# Side-chain swaps in a minibinder against cardiotrophin-like cytokine factor 1

The starting design was a helical minibinder of 63 residues, modelled against two loops and the adjoining helices of cardiotrophin-like cytokine factor 1 from Neopterygii. All structures and binding outcomes described here were computed, not measured.

Target sequence: MDPSHNLASERSSIESTYELTKYLEYQLKEIKDVYLTYLGPPFNEKDFSPPRPNSTALTLPSAATRLELWHGLENQARLAQNQRAYSILLAAVRELARSTLCPSLKTSLLHFCTGLDGLLGSISALMNSLGYSSPAQAAAGESLLAARPTMNDFARKVEGFWILRELQSWLWRSAKDFNRLKKRLR

Starting binder sequence: SNDPDPYYPREWLIKFLPIFLVYFARFLRRKGKSPEEIDEAVNEIKASDDTLVAKAELIMRLM

Backbone model:
Amino acid sequence: MDPSHNLASERSSIESTYELTKYLEYQLKEIKDVYLTYLGPPFNEKDFSPPRPNSTALTLPSAATRLELWHGLENQARLAQNQRAYSILLAAVRELARSTLCPSLKTSLLHFCTGLDGLLGSISALMNSLGYSSPAQAAAGESLLAARPTMNDFARKVEGFWILRELQSWLWRSAKDFNRLKKRLR
Amino acid sequence: SNDPDPYYPREWLIKFLPIFLVYFARFLRRKGKSPEEIDEAVNEIKASDDTLVAKAELIMRLM
């Protein structure tokens, strides 16, 4: 195979993954506005910023943890962290959609899950195309969710709020990672 | 005795509840309550013998 065609194909794949990330970022913004209204006060208050939960049942991956560590990561590590994060977050949003009673919001969340699944698949395909090893994934997000006790209403609302907040942070971070990868393929 | 919340540590709930009370006080002010009425409502929640989660759920219901 001509090396110049491989490079052009890889750059095109990175660009597609970036574009999907930006589309999901926009889609999530729309969903968050509706979802926060559904949660009600005080979750829908401007500037509402509760402390990050450290739940015994589910620990969401943090995009914001230690910016200096993130800036120092090489591309393989960045992609691996994206892959792990979205495997967990996709499982979390699927459960959020399952438990959401508002039909239009449920439909929006399920559609968003299809996009996240596509993003996770694109990241995995890109890692394979670049010859990057994919470290063993954490136990399926399904397994992490299966160990959870029955949620009270407070816990359900806090978790939903933070799932969407972490997703927004991850999509923002991922776009930076994909732009960096595109520049460094040369 | 009160069992711990199965989802969240007590030390996290202790930090979280004051945040809810700030927004609850703002809500009461928007409804036209006097500073004295607001203090009374907030202190009643703080002083109750309910769990931290029950207090948070009450605030959500009142808002």

In the binder's N-terminal loop, Tyr7 and Tyr8 lay near target Ser55 and Ala155. Helix 1 ran along the proline-rich target segment from Pro42 to Pro53, and side chains from binder helices 1 and 3 surrounded target Phe154.

## The N-terminal loop and the surroundings of target Phe154

Swapping binder Glu57 to His, in helix 3, was predicted to diminish binding. Both residues lay against target Phe154 and hydrogen-bonded to its backbone. Binder Tyr8 lost contact with target Ser55, but the contacts at the swapped position did not explain the decline.

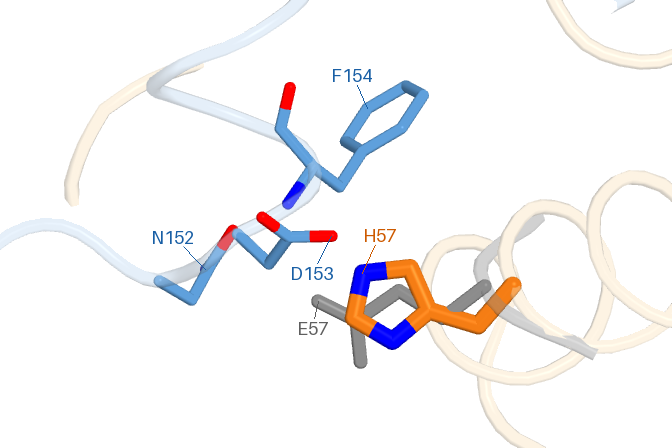
Binder Glu57 to His beside target Asn152, Asp153 and Phe154, with the old side chain gray, the new one orange and target residues blue. Only one of the repeated predictions is pictured each time, with dashes for its possible hydrogen bonds; the text goes by what most predictions agree on, which may be fewer bonds.

In the binder loop, Tyr7 to Ile was predicted to be neutral. Isoleucine gave up the tyrosine's hydrogen bonds to the backbone of target Pro149 and Met151 but still touched both residues and Ala155. Its main-chain pairing with target Thr56 also survived, suggesting that the hydroxyl was dispensable.

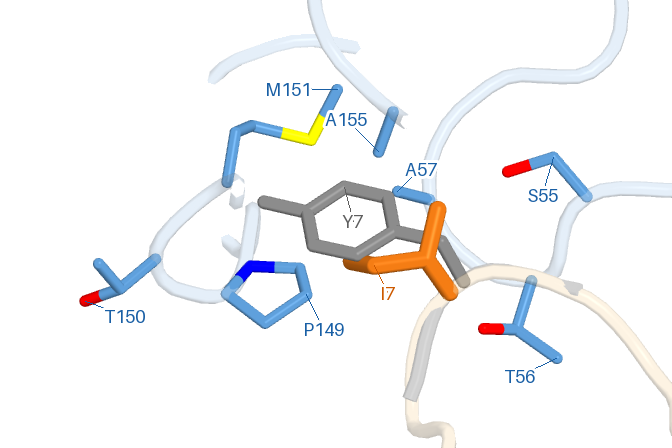
Binder Tyr7 to Ile with target Thr56, Pro149, Met151 and Ala155.

Predicted affinity decreased with binder Tyr7 to Gln. Glutamine hydrogen-bonded to the backbone of target Thr150 but left Pro149 and Ala155, and binder Glu57 lost its hydrogen bond to target Phe154. A polar amide was probably a poor substitute for nonpolar packing here.

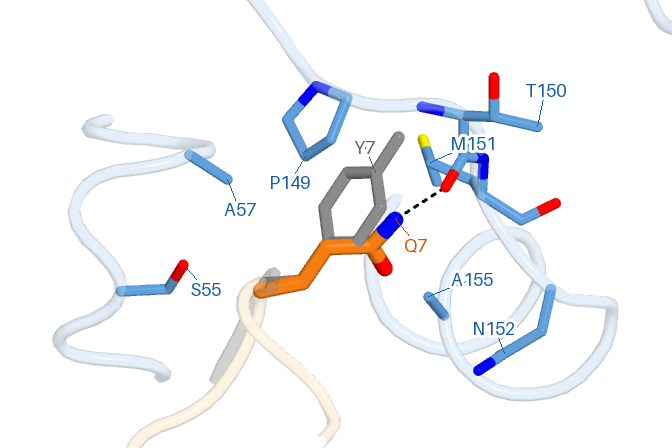
Binder Tyr7 to Gln with target Pro149, Thr150, Met151 and Ala155.

Binder Trp12 to Tyr, in helix 1, left predicted affinity about the same and was not carried forward. The smaller ring stayed against target Pro51, Arg52 and Pro53 and kept the hydrogen bond to the Pro51 backbone. It lost the bond to Arg52 and no longer reached Phe154 or Val158, apparently at little net cost.

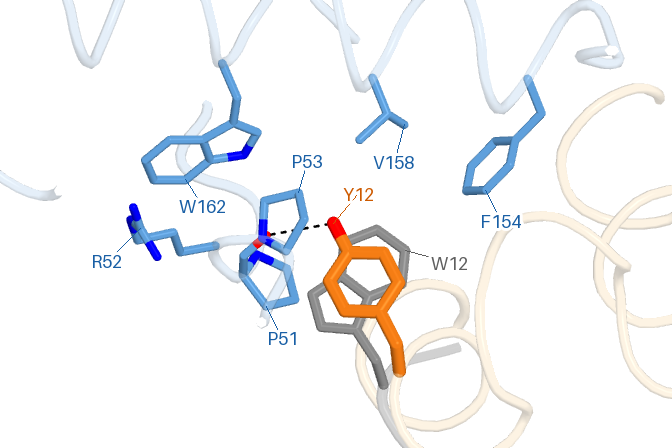
Binder Trp12 to Tyr among target Pro51, Arg52, Pro53, Phe154 and Val158.

The helix 3 swap Val53 to Thr was predicted to be neutral. These similarly shaped side chains both rested on target Phe154, and the site seemed to tolerate the added hydroxyl.

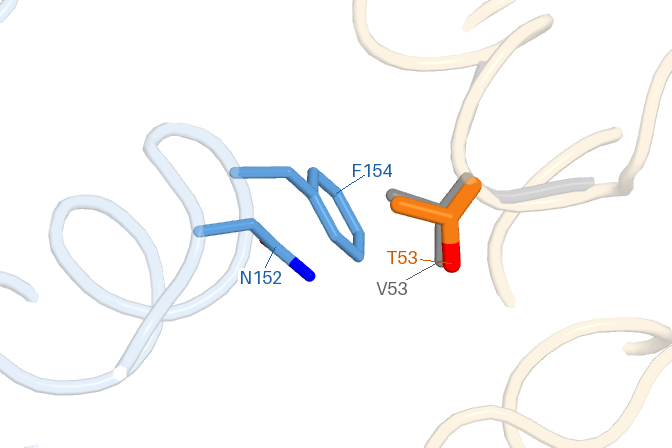
Binder Val53 to Thr near target Asn152 and Phe154.

Changing binder Tyr8 to Ser was predicted to be strongly deleterious. Tyrosine had bridged target Pro53 and Ser55 on one side and Phe154, Ala155 and Val158 on the other, with a hydrogen bond to the Ala155 backbone. The variant could not be placed reliably on the target, plausibly because serine was too short to span this gap.

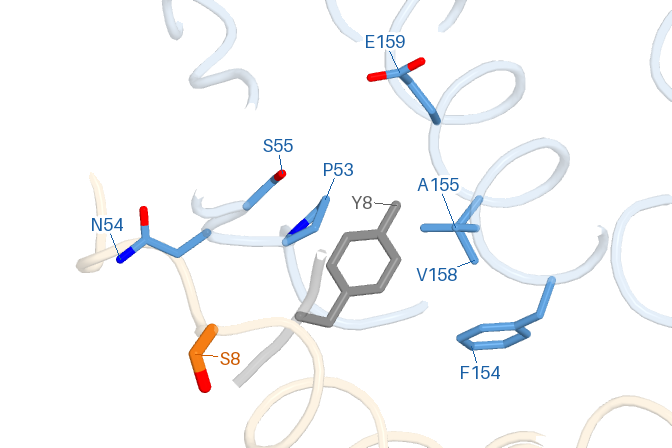
Binder Tyr8 to Ser, laid onto the earlier design's pose, with target Pro53, Phe154, Ala155 and Val158.

## Helix 1 along the proline-rich segment

A design with binder Phe20 to Ile was predicted to bind more weakly. The ring had touched target Pro42, Phe43, Phe48 and Phe154, whereas isoleucine reached only Pro42. A shorter, branched side chain appeared unable to fill this aromatic cluster.

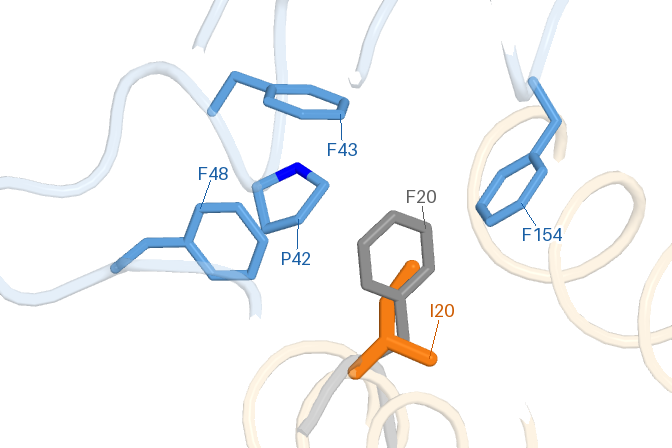
Binder Phe20 to Ile among target Pro42, Phe43, Phe48 and Phe154.

Predicted affinity decreased sharply with binder Ile19 to Ser. Isoleucine had covered target Phe48 and Pro51, nonpolar surfaces that a small polar residue would probably leave exposed. No dependable model of the complex emerged for this variant.

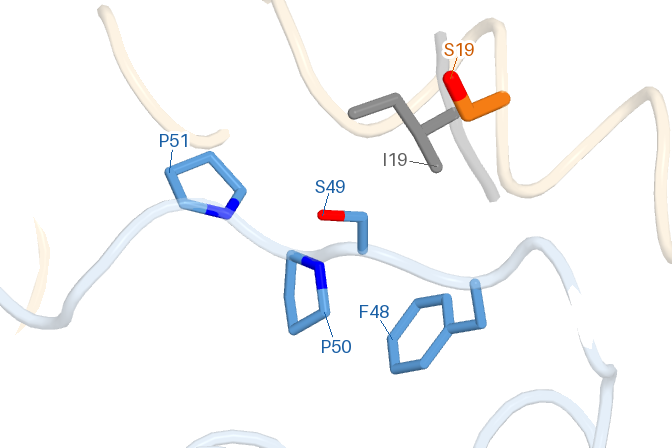
Binder Ile19 to Ser beside target Phe48, Ser49, Pro50 and Pro51.

Binder Tyr23 to Val was predicted to diminish binding greatly. Tyrosine had lain against target Pro42, Glu45, Asp47 and Phe48 and hydrogen-bonded to the backbone of the last two. Valine's lack of reach and of a hydroxyl was a likely cause, although the variant's position on the target was uncertain.

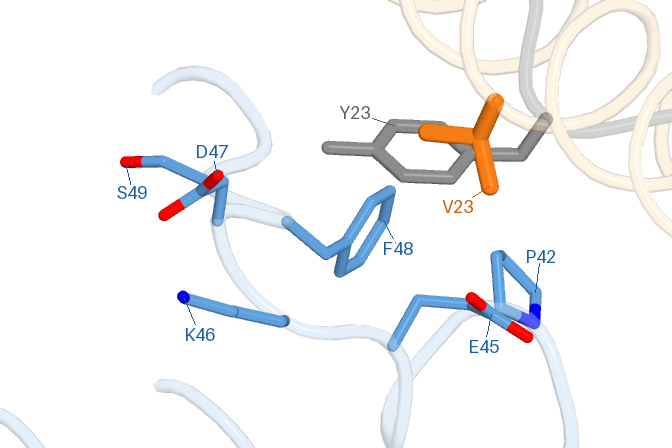
Binder Tyr23 to Val with target Pro42, Glu45, Asp47 and Phe48.

Swapping binder Phe16 to Met was predicted to boost binding. Phenylalanine had contacted target Pro50, Pro51, Phe154 and Val158, and methionine kept only the prolines. Its flexible chain may have fitted them more comfortably, but the contacts alone did not explain the gain. This variant replaced the starting design as the best design so far.

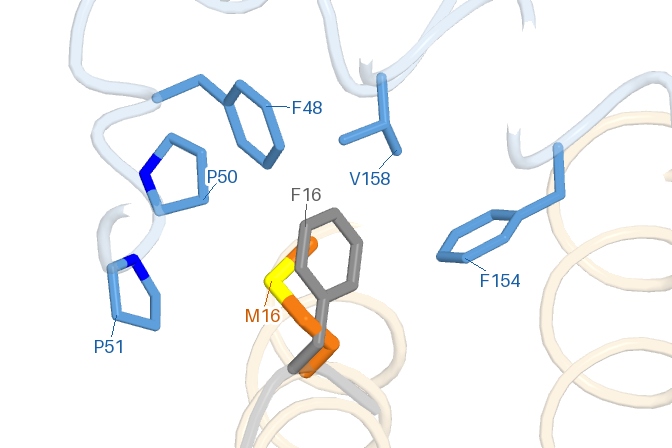
Binder Phe16 to Met with target Pro50, Pro51, Phe154 and Val158.

## The rim and center of the interface

With Met16 in place, binder Tyr7 to Phe was predicted to be neutral. Removing the hydroxyl cost a hydrogen bond to the backbone of target Pro149, but the ring remained against target Ala57, Pro149, Met151 and Ala155. Packing again seemed more important than that bond.

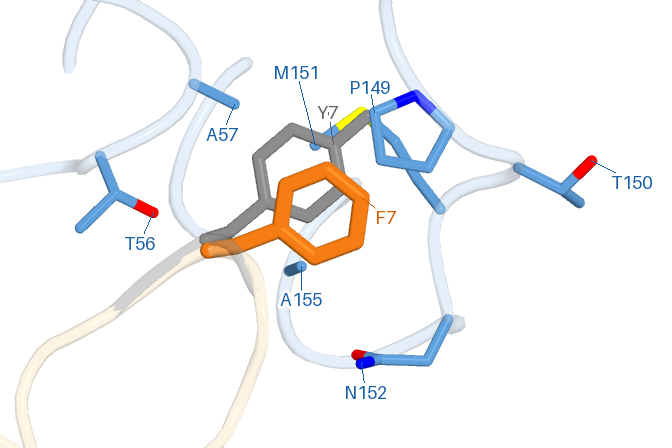
Binder Tyr7 to Phe with target Ala57, Pro149, Met151 and Ala155.

Binder Arg26 to His, in helix 1, was predicted to be deleterious. In the best design so far, arginine formed a salt bridge with target Asp47. Histidine, shorter and mostly uncharged at neutral pH, made no lasting contact with the target.

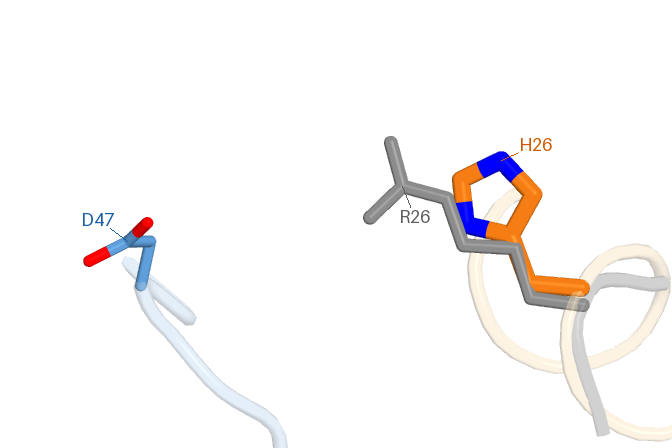
Binder Arg26 to His opposite target Asp47.

Predicted affinity was essentially unchanged by binder Ile14 to Glu. Neither residue consistently engaged the target from this helix 1 position, which probably explained why a charge was tolerated.

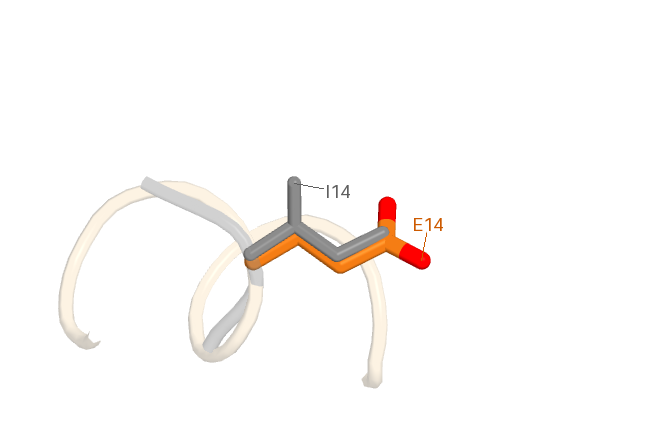
Binder Ile14 to Glu, with no target residue close enough to be drawn.

The neighboring swap, binder Leu13 to Val, was predicted to diminish binding severely. Leucine had touched target Phe154, and the shorter valine lost steady contact with the target. Binder Glu57 also lost its packing against Phe154 and its hydrogen bonds to the backbone of target Asp153 and Phe154, suggesting that leucine helped organize the whole pocket.

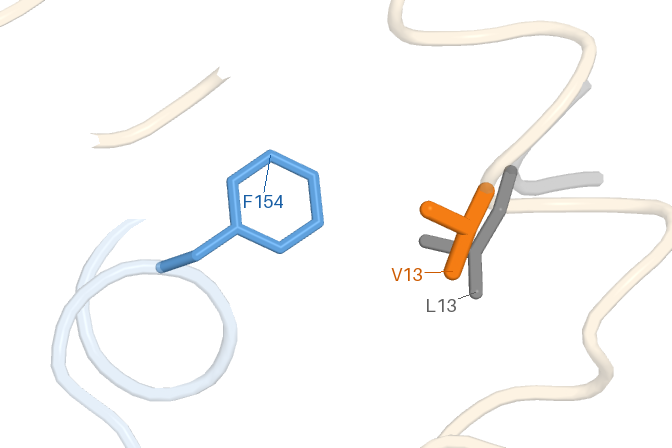
Binder Leu13 to Val beside target Phe154.

Binder Arg26 to Lys was predicted to be neutral. Like histidine, lysine did not maintain the salt bridge to target Asp47, so that loss alone could not account for the histidine result. A positive charge near the acidic target residue may have been sufficient.

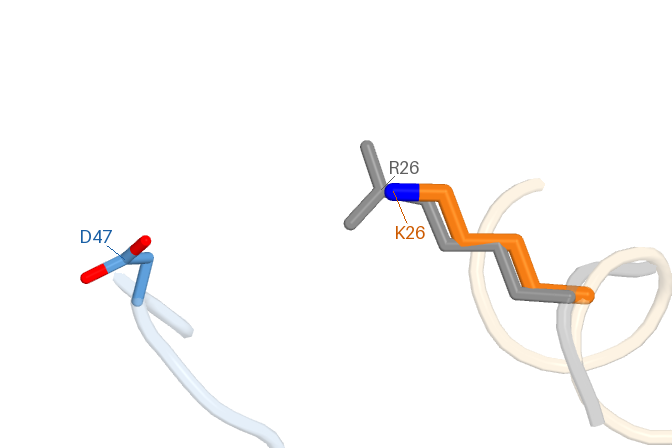
Binder Arg26 to Lys opposite target Asp47.

## The start of helix 1 and the adjoining loop

Made in the Met16 design, binder Trp12 to Tyr was predicted to be beneficial. Tyrosine kept the hydrogen bond to the backbone of target Pro51 and the packing against Pro51, Arg52, Pro53 and Val158, while giving up Phe154. Binder Val53 shifted its contact from target Phe154 to Asn152. Alongside binder Phe16, the same swap had been predicted to be neutral and had lost target Val158, so methionine may have allowed the tyrosine to settle differently. The design with both swaps became the best design so far.

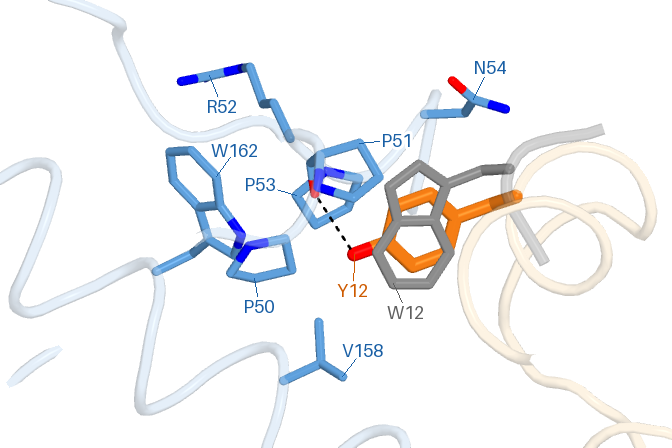
Binder Trp12 to Tyr with target Pro51, Arg52, Pro53 and Val158.

From that design, predicted affinity decreased with binder Tyr7 to Leu. Leucine kept target Pro149 and Met151 and gained Ala57 but lost Ala155, while binder Tyr12 lost target Arg52. The tolerated isoleucine and phenylalanine had both retained Ala155, whereas glutamine had not. That contact may therefore have mattered more than hydrophobicity alone, although the swaps were made in different backgrounds.

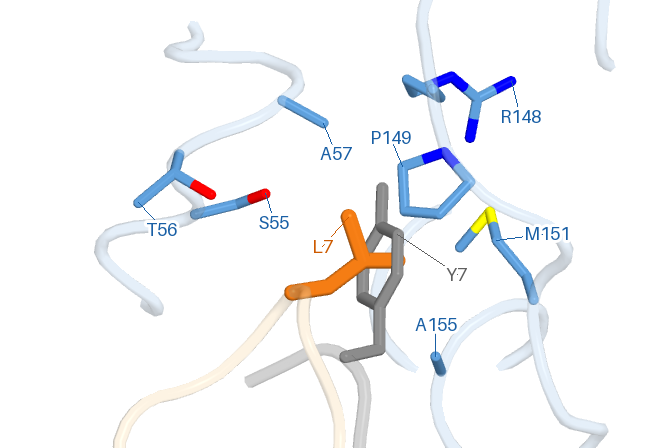
Binder Tyr7 to Leu with target Ala57, Pro149, Met151 and Ala155.

A design with binder Tyr12 to Met was predicted to bind far more weakly. Methionine touched target Pro51 and Pro53 but lost Arg52, Val158 and the hydrogen bond to the Pro51 backbone, and binder Met16 lost target Pro50. The position appeared to need an aromatic ring bearing a hydrogen-bond donor, as in tryptophan and tyrosine, though this swap did not separate the two features.

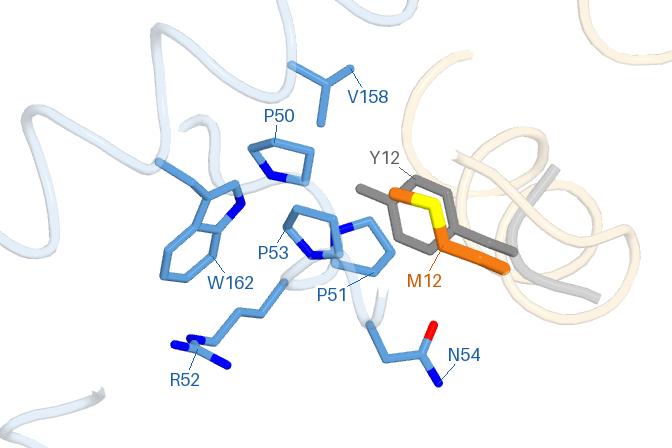
Binder Tyr12 to Met with target Pro50, Pro51, Arg52, Pro53 and Val158.

## The interface as a whole

The best design overall carried binder Phe16 to Met and Trp12 to Tyr. It was predicted to bind far more tightly than the starting design, and its interface was modelled with confidence.

Final binder sequence: SNDPDPYYPREYLIKMLPIFLVYFARFLRRKGKSPEEIDEAVNEIKASDDTLVAKAELIMRLM

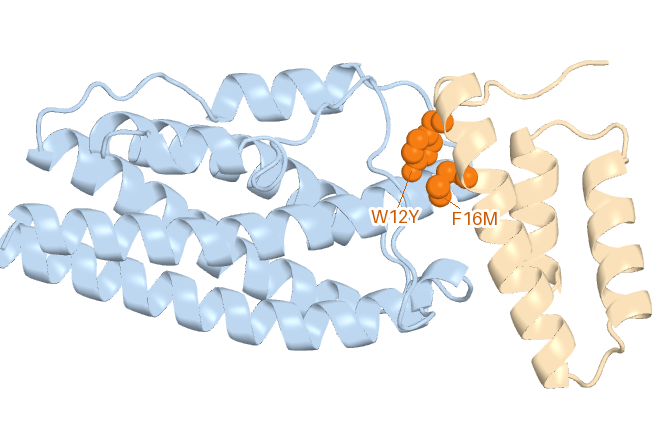
The final complex, with the target pale blue, the binder pale orange and the changed binder side chains, Tyr12 and Met16, as orange spheres.

The predictions favored a binder that covered the target's prolines and phenylalanines with large nonpolar side chains and used aromatic hydrogen-bond donors to reach its backbone. Binder Tyr8, Tyr12 and Tyr23 did both jobs, while Leu13, Ile19 and Phe20 supplied packing around target Phe154, Phe48 and Pro51. Flexible methionine was preferred to phenylalanine at binder position 16, and in its presence tyrosine was preferred to tryptophan at position 12.

Elsewhere on the binder, the predictions favored a nonpolar residue at position 7 that reached target Ala155, a positive charge at 26, and glutamate over histidine at 57. Glutamate at 14 and threonine at 53 were tolerated. The changes to avoid most were shortening the side chains at binder positions 8, 13, 19 and 23 and removing the hydrogen-bonding ring at 12.